# Reshaping an antibody's grip on a Vibrio LprI family protein

The target is a Vibrio protein of the LprI lysozyme inhibitor family, and the sequence used here may be just one domain of it. The site spans a helical surface and neighbouring strands, where charged side chains lie among hydrophobic ones.

Target sequence: MYCASKIYGVVDDVLNDQYKNTVKLLSKEQSKSLKTVQIKWIRNRDDKCAKIIDGSVVLDLSCSTKLTVESIYYLKQIERNPNDFNLLLNEYERGE

Starting antibody Fv: VH: EVQLVESGGGLVKPGGSLRLSCAASGFTFSNYYMNWVRQAPGKGLEWVGRIRTTASGSPTDYAAPVKGRFTISRDDSKNTLYLQMNSLKSEDTAVYYCTTSYGGSSYSAGFFYWGQGTLVTVSS VL: QSVLTQPPSVSGAPGQRVTISCTGSSSDDDDDYYFYWYQQLPGTAPKLIIYGDSGRPSGVPDRFSASKSGPSASLAITGLQAEDEADYYCQSTEIIGITYSVFGTGTKVTVL

Here is the predicted structure of the unmutated complex.
Amino acid sequence: MYCASKIYGVVDDVLNDQYKNTVKLLSKEQSKSLKTVQIKWIRNRDDKCAKIIDGSVVLDLSCSTKLTVESIYYLKQIERNPNDFNLLLNEYERGE
Amino acid sequence: EVQLVESGGGLVKPGGSLRLSCAASGFTFSNYYMNWVRQAPGKGLEWVGRIRTTASGSPTDYAAPVKGRFTISRDDSKNTLYLQMNSLKSEDTAVYYCTTSYGGSSYSAGFFYWGQGTLVTVSS
Amino acid sequence: QSVLTQPPSVSGAPGQRVTISCTGSSSDDDDDYYFYWYQQLPGTAPKLIIYGDSGRPSGVPDRFSASKSGPSASLAITGLQAEDEADYYCQSTEIIGITYSVFGTGTKVTVL
Repeated sequence: MYCASKIYGVVDDVLNDQYKNTVKLLSKEQSKSLKTVQIKWIRNRDDKCAKIIDGSVVLDLSCSTKLTVESIYYLKQIERNPNDFNLLLNEYERGE
Repeated sequence: EVQLVESGGGLVKPGGSLRLSCAASGFTFSNYYMNWVRQAPGKGLEWVGRIRTTASGSPTDYAAPVKGRFTISRDDSKNTLYLQMNSLKSEDTAVYYCTTSYGGSSYSAGFFYWGQGTLVTVSS
Repeated sequence: QSVLTQPPSVSGAPGQRVTISCTGSSSDDDDDYYFYWYQQLPGTAPKLIIYGDSGRPSGVPDRFSASKSGPSASLAITGLQAEDEADYYCQSTEIIGITYSVFGTGTKVTVL
């Protein structure tokens, strides 16, 4: 439990930094499209991984860490291959 | 049972300093972001600042009115949150609450557990 | 960090529905937010009653519900009861990144 919580906190910070770095390489139109997909992805992660225990909201750490790492993967692919933006964004949105 | 108990409030002159403590029990303190929220008499709630987990290096964020004057720290071995307040001003007069948020996601950024508060009065 | 504006007060008779608006603005039309609602009974610390736009912690009656539209949110209390008389605050956080929290101006609910 301690190790899983520690890993999630670090991975979420990496996600936020990766998003900022990826957006820097994109046009205004591309950045707008990525933001829409990123928000949908985050809402989906939170919906899937949230649970309530004794009146507290708890994110399932295994669930949330796995999905967060997947988001980081897609953002890195876009950063590394900005000329393939439309293809990679479509793959991200579909969860391939 | 979750408990958060603030202490260290009192009367202090402008320009003075005060250190608040928040003793936590009933949950795994190290897993939570800890926050300070204040409420001036008869006024609304105002977020003061936050400290993230030690696993992330304990980064801090502050509201603009207190940045540079207030310092948040935590000691996970004692389950205790601290607020060091320096260069106090009359507008810092408020009840100070410690409160928790679950780390890492905007979804869980809400303040789930609250202490009962400690009053800080900054007056000549 | 924009101000979240709430009406200073709303009132209703027992059994009625009241709503509390929480109006914000954003510098970017594409921004999205999670909203939270807090109840503060007189002389007590605030209590979280809505998280993640619409979730309810255990022990919060289902007559409390909330919704959002863009940078704004609404809390509804149905079947209004005397014990609902309190101050209510909204709060928002940006969905991408968490750096600061903003509270609304607060609304006093009066039960007539």

All structures and binding outcomes here are computed, and none has been tested by experiment. Numbering runs sequentially along each chain, without an antibody numbering scheme. Antibody residues carry a VH or VL label, and unlabelled residues belong to the target. Each mutant is built on, and compared with, the best design so far.

## 1. VH Y107R, F112P and Y113V

In CDR-H3, VH Tyr107 lies against Asp46, Ala50 and Val57, VH Phe112 touches Val57, and VH Tyr113 hydrogen-bonds to Ser56.

The mutant is predicted to bind better and becomes the best design so far. VH Arg107 forms a salt bridge with Asp12 and a hydrogen bond to Asn16. These links probably outweigh the contact given up at the other two positions.

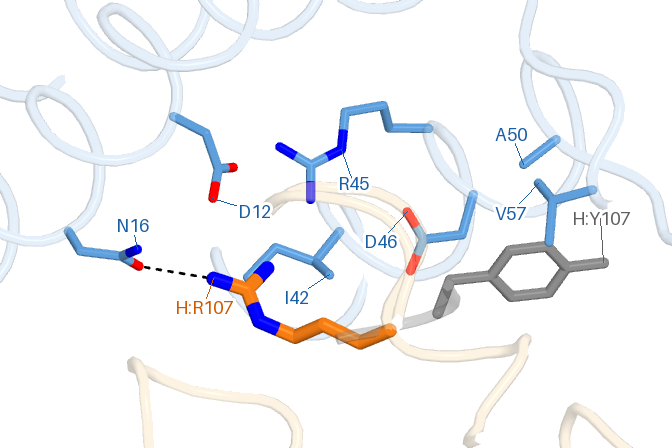
VH Y107R with Asp12, Asn16 and Asp46, showing the old side chain in gray, the new in orange and target residues in blue. Throughout, dashed lines are the polar contacts of just the one model drawn; the text counts only contacts that most of the models share.

## 2. VH G104M and S105Y, VL D32I

VH Gly104 grazes Tyr8, Asp12 and Arg45, while VH Ser105 hydrogen-bonds to Tyr8 and Arg45. In CDR-L1, VL Asp32 touches Ile39 and pairs with Arg43.

Predicted binding is far worse. VH Met104 gains little, and VH Tyr105 trades the hydrogen bonds for contact with Leu59. VL Ile32 keeps Ile39 but cannot form a salt bridge, and VL Asp31 loses its own with Lys35. Weaker charge pairing may be responsible.

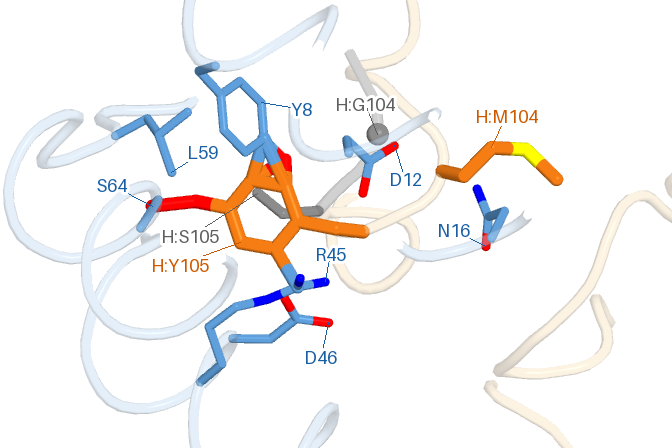
VH S105Y and G104M with Tyr8, Asp12, Arg45 and Leu59.

## 3. VH G103A and S105Y, VL G97L

VH Ser105, bonded to Tyr8 and Arg45, again becomes tyrosine. VH Gly103 only brushes Tyr8, as VL Gly97 in CDR-L3 does Asn16.

This combination is predicted to bind better and is carried forward. VH Tyr105 nestles against Ser5, Tyr8, Leu59 and Leu61, hydrogen-bonding to the Ser5 backbone and, through its own backbone, to Ser64. VL Leu97 covers Asn16, Tyr19 and Lys20, while VH Ala103 makes no lasting contact. Extra buried surface probably helps, and mutant 2 suggests that the tyrosine's value depends on accompanying changes.

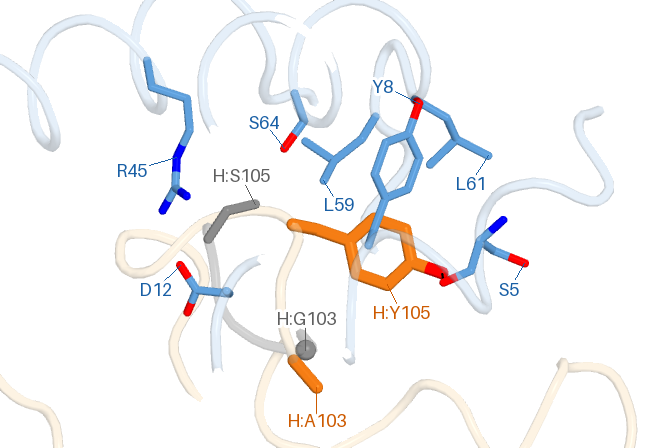
VH S105Y and G103A with Ser5, Tyr8, Leu59, Leu61 and Ser64.

## 4. VH T53K, VL D28Q and Y51L

VH Thr53 in CDR-H2 hydrogen-bonds to Asp13, VL Asp28 skims Lys35, and the framework residue VL Tyr51 rests on Ile52.

The mutant is predicted to bind worse. VH Lys53 bonds to the Gly9 backbone, VL Gln28 bonds to Lys35, and VL Leu51 keeps Ile52. The cost may lie in losing the Asp13 bond and several CDR-H3 contacts.

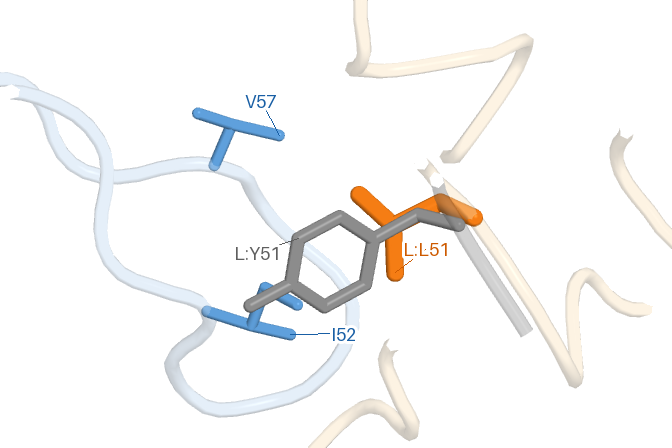
VL Y51L with Ile52 and Val57.

## 5. VH N31D and Y33L, VL Y34S

In CDR-H1, VH Asn31 hydrogen-bonds to Ser5 and Lys6, and VH Tyr33 to Asp13. VL Tyr34 leans on Arg43 and hydrogen-bonds to Asp46.

Binding is predicted to be far worse, and the antibody shifts position. VH Asp31 retains a bond to Ser5, but VH Leu33 and VL Ser34 fall out of contact. Each tyrosine presumably supplied the reach and hydroxyl needed to engage an aspartate.

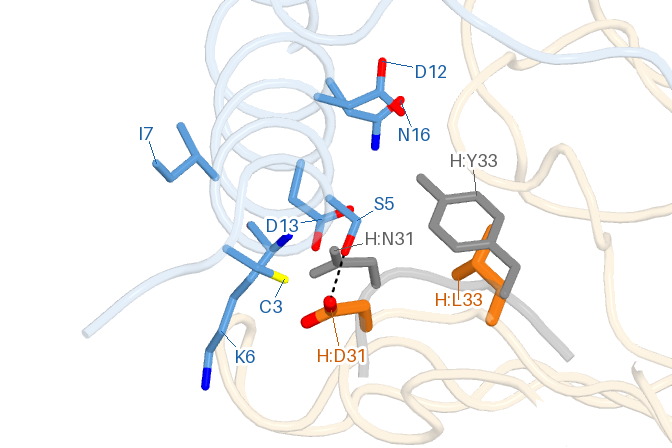
VH N31D and Y33L with Ser5, Lys6 and Asp13.

## 6. VH R107K, VL D30E and Y33Q

VH Arg107 links Asp12, Asn16, Ile42 and Asp46. VL Asp30 touches Lys32 and Lys35, and the backbone of VL Tyr33 bonds to Arg43.

The resulting mutant is predicted to bind far worse. VL Gln33 preserves the backbone bond, but VL Glu30 disengages and VH Lys107 only grazes Asp46. Positive charge alone seems insufficient, perhaps because arginine's broad guanidinium group can serve several partners at once.

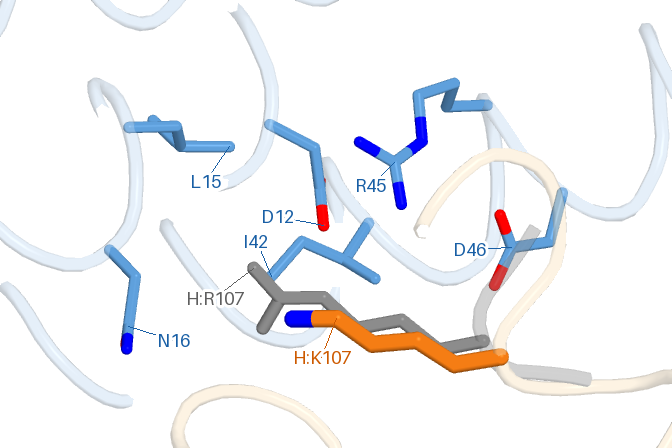
VH R107K with Asp12, Asn16, Ile42 and Asp46.

## 7. VH Y105F, VL L97G

These substitutions remove the hydroxyl from VH Tyr105, which bonds to Ser5 and sits by Leu59 and Leu61, and revert VL Leu97, which covers Asn16, Tyr19 and Lys20.

The pair is predicted to bind worse. VH Phe105 lies against Tyr8, Val11 and Ser64 without hydrogen bonds, and VL Gly97 leaves its patch bare. Either loss could explain the decline.

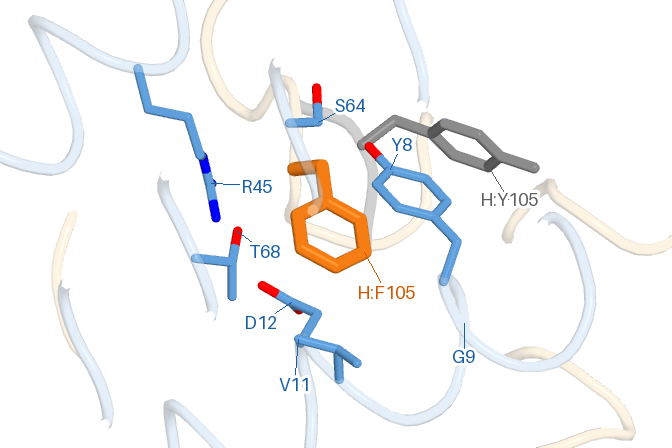
VH Y105F with Tyr8, Val11 and Ser64.

## 8. VH T53G, A109R and V113L

VH Thr53 bonds to Asp13, VH Ala109 touches Val57, and VH Val113 has no stable partner.

Here predicted binding is far worse. VH Gly53 loses Asp13, VH Leu113 remains uninvolved, and VH Arg109 bonds to the Val57 backbone. VH Tyr102 also leaves Val57, so a long charged side chain may disturb this hydrophobic area.

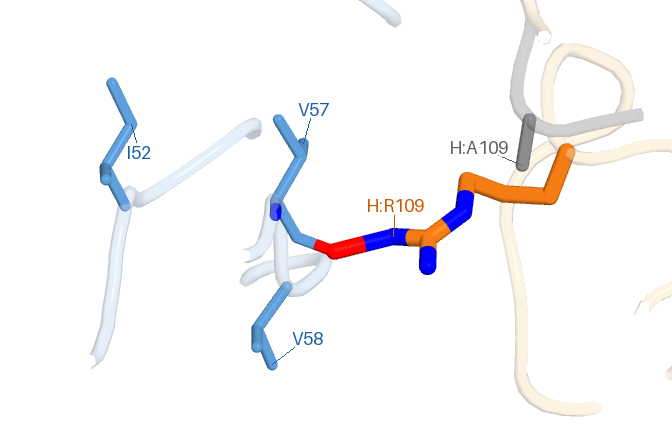
VH A109R with Ile52, Val57 and Val58.

## 9. VH A109L, VL E94Q

VH Ala109, beside Val57, now becomes leucine. VL Glu94 has no regular contact with the target.

This mutant is predicted to bind better and takes over as the best design so far. VH Leu109 reaches Ala50 and Ile52, a plausible hydrophobic match. VL Gln94 makes no contact, though removing its charge could matter indirectly. Meanwhile VL Asp32 switches its salt bridge from Arg43 to Lys35, replacing that of VL Asp31.

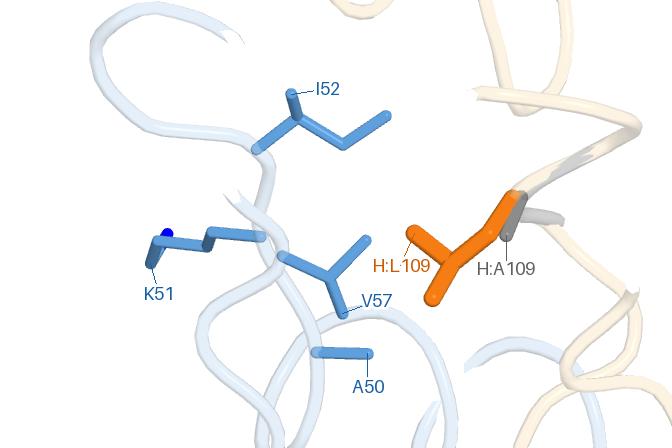
VH A109L with Ala50, Ile52 and Val57.

## 10. VH Y102L, VL I95S

VH Tyr102 rests on Val57, and VL Ile95 fits against Ile39, Ile42 and Arg43.

Together the substitutions give worse predicted binding. VH Leu102 keeps Val57 and adds Tyr2, but VL Ser95 scarcely reaches the two isoleucines. A small polar residue is probably a poor cover for this greasy helix face.

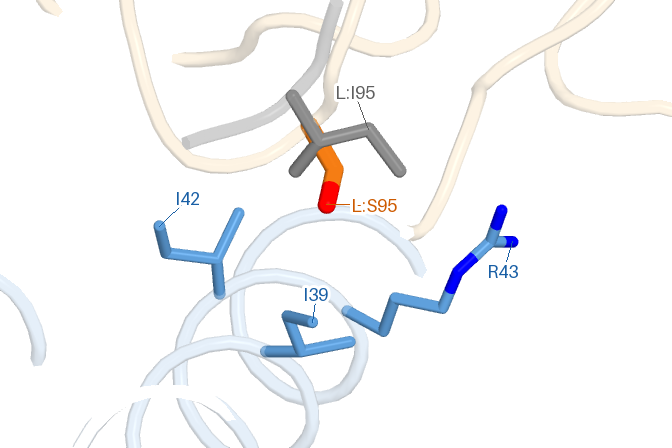
VL I95S with Ile39, Ile42 and Arg43.

## 11. VL D31T, D32W and P57F

VL Asp31 bonds to Arg43 through its backbone, VL Asp32 engages Lys35 and Ile39, and VL Pro57 in CDR-L2 touches Ile52.

The mutant is predicted to bind far worse and cannot be placed reliably on the target. Lost negative charge and added bulk are possible causes, but there are no dependable contacts to check.

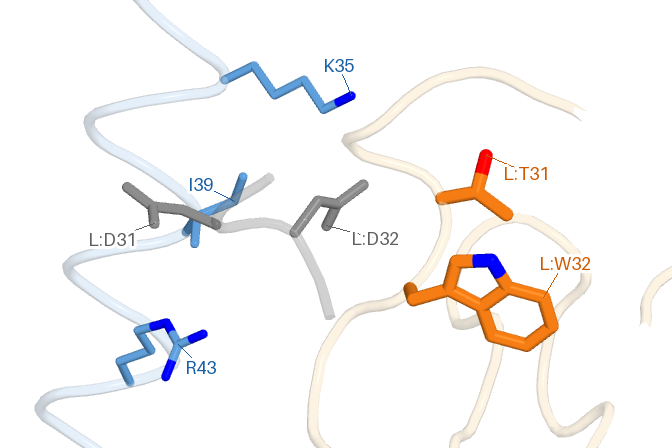
VL D31T and D32W laid onto the earlier design's pose, with Lys35, Ile39 and Arg43.

## 12. VH Y105H, VL Y33W and Y34F

VH Tyr105 now bonds to Gly9 and Ser64 while lying against Leu59 and Leu61. VL Tyr33 bonds to Arg43 through its backbone, and VL Tyr34 contacts Arg43 and Asp46.

Despite retaining three rings, the mutant is predicted to bind worse. VH His105 keeps both leucines and bonds to the Tyr8 backbone, and VL Trp33 preserves the backbone bond. VL Phe34 keeps Arg43 but loses Asp46, suggesting that the hydroxyl matters.

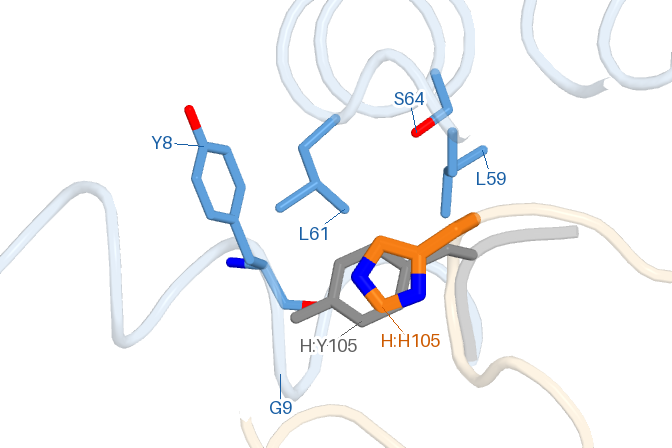
VH Y105H with Tyr8, Gly9, Leu59, Leu61 and Ser64.

## 13. VH S106W, VL Y34H and S58N

VH Ser106 sits loosely near Arg45, Asp46, Ala50 and Leu59. VL Tyr34 bonds to Asp46, and VL Ser58 pairs backbone to backbone with Ile52 and Asp54.

Far worse binding is predicted. VL His34 loses Asp46, and VL Asn58 keeps a bond to Asp54 but drops the backbone pairing. VH Trp106 finds no partner and may dislodge VH Tyr105, which loses Leu61 and Ser64.

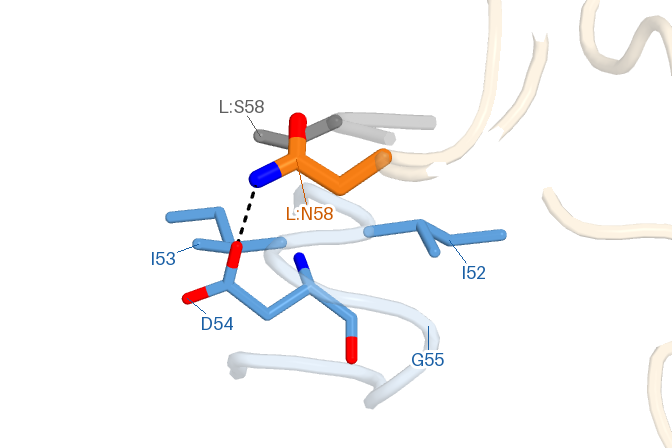
VL S58N with Ile52, Ile53 and Asp54.

## 14. VH Y102T and S108F

VH Tyr102 contacts Val57, and VH Ser108 lies against Asp46.

This mutant is predicted to bind far worse. VH Phe108 adds Ala50, but VH Thr102 loses Val57. VH Tyr105 slips from Leu61 and Ser64, and VH Arg107 from Ile42, suggesting that the fit of the wider loop suffers.

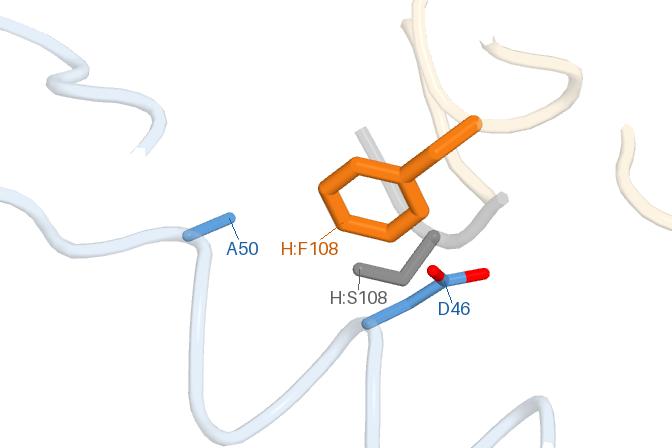
VH S108F with Asp46 and Ala50.

## 15. VH S106Y, VL D32Q and D53E

VH Ser106 touches the target only lightly. VL Asp32 forms a salt bridge with Lys35, and VL Asp53 with Arg43.

The prediction is for far worse binding. VL Glu53 keeps its salt bridge, while VL Gln32 offers Lys35 a neutral hydrogen bond. VH Tyr106 reaches Leu59, but VH Tyr105 loses Leu61 and Ser64, as in mutant 13. A large ring at VH position 106 may crowd its neighbour.

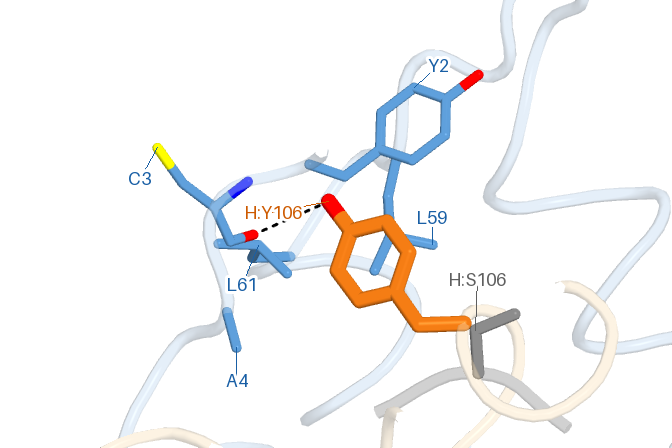
VH S106Y, with the old binder laid onto the new pose, alongside Ala4, Leu59 and Leu61.

## 16. VL Y34N, D53Y and I96M

VL Tyr34 contacts Arg43 and Asp46, VL Asp53 pairs with Arg43, and VL Ile96 sits among Tyr19, Lys35, Gln38 and Ile39.

Predicted binding is far worse, with no trustworthy placement of the antibody. Removing two partners of Arg43 together is a plausible cause, though the substitutions cannot be judged separately.

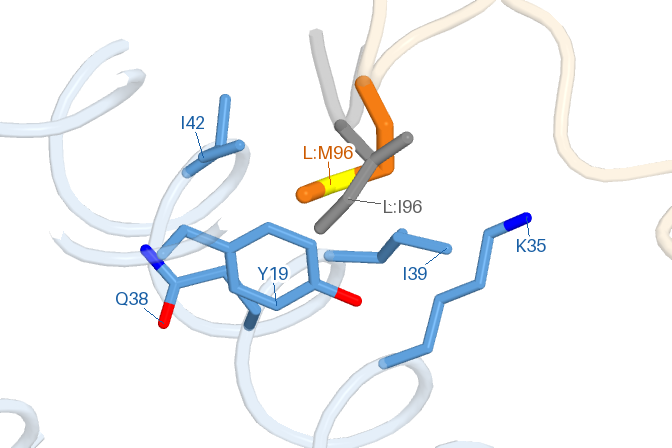
VL I96M with Tyr19, Lys35, Gln38 and Ile39.

## What this target wants from a binder

The overall best is mutant 9, carrying VH G103A, S105Y, Y107R, A109L, F112P and Y113V with VL E94Q and G97L. It has a confidently modelled interface and is predicted to bind far better than the starting antibody.

Final sequence: VH: EVQLVESGGGLVKPGGSLRLSCAASGFTFSNYYMNWVRQAPGKGLEWVGRIRTTASGSPTDYAAPVKGRFTISRDDSKNTLYLQMNSLKSEDTAVYYCTTSYAGYSRSLGFPVWGQGTLVTVSS VL: QSVLTQPPSVSGAPGQRVTISCTGSSSDDDDDYYFYWYQQLPGTAPKLIIYGDSGRPSGVPDRFSASKSGPSASLAITGLQAEDEADYYCQSTQIILITYSVFGTGTKVTVL

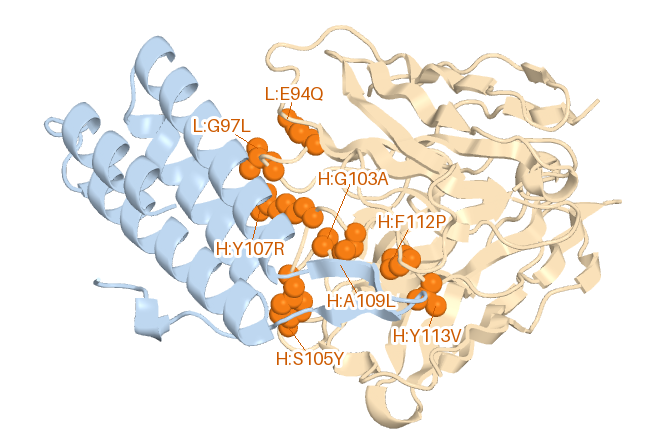
The final complex, with the target pale blue, the antibody pale orange and side chains that differ from the start as orange spheres.

Because substitutions came in groups, preferences at single positions remain inferences. In VH, the predictions favor arginine at 107 for Asp12 and Asn16, tyrosine at 105 for Leu59, Leu61 and nearby backbone, and leucine at 109 for Ala50 and Ile52. VH Tyr33 and VH Arg52 supply a hydrogen bond and a salt bridge to Asp13.

In VL, they favor aliphatic side chains at 95 to 97 over the helical patch around Tyr19, Ile39 and Ile42. Acidic residues at VL 32 and 53 complement Lys35 and Arg43, VL Tyr34 offers a ring to Arg43 and a hydroxyl to Asp46, and VL Ser58 pairs with the backbone at Ile52 and Asp54.

The predictions argue against bulky rings at VH 106 and 108, lysine at VH 107, arginine at VH 109, neutralizing VL Asp32 and replacing VL Tyr34. New contacts appear to help most when the existing grip stays intact.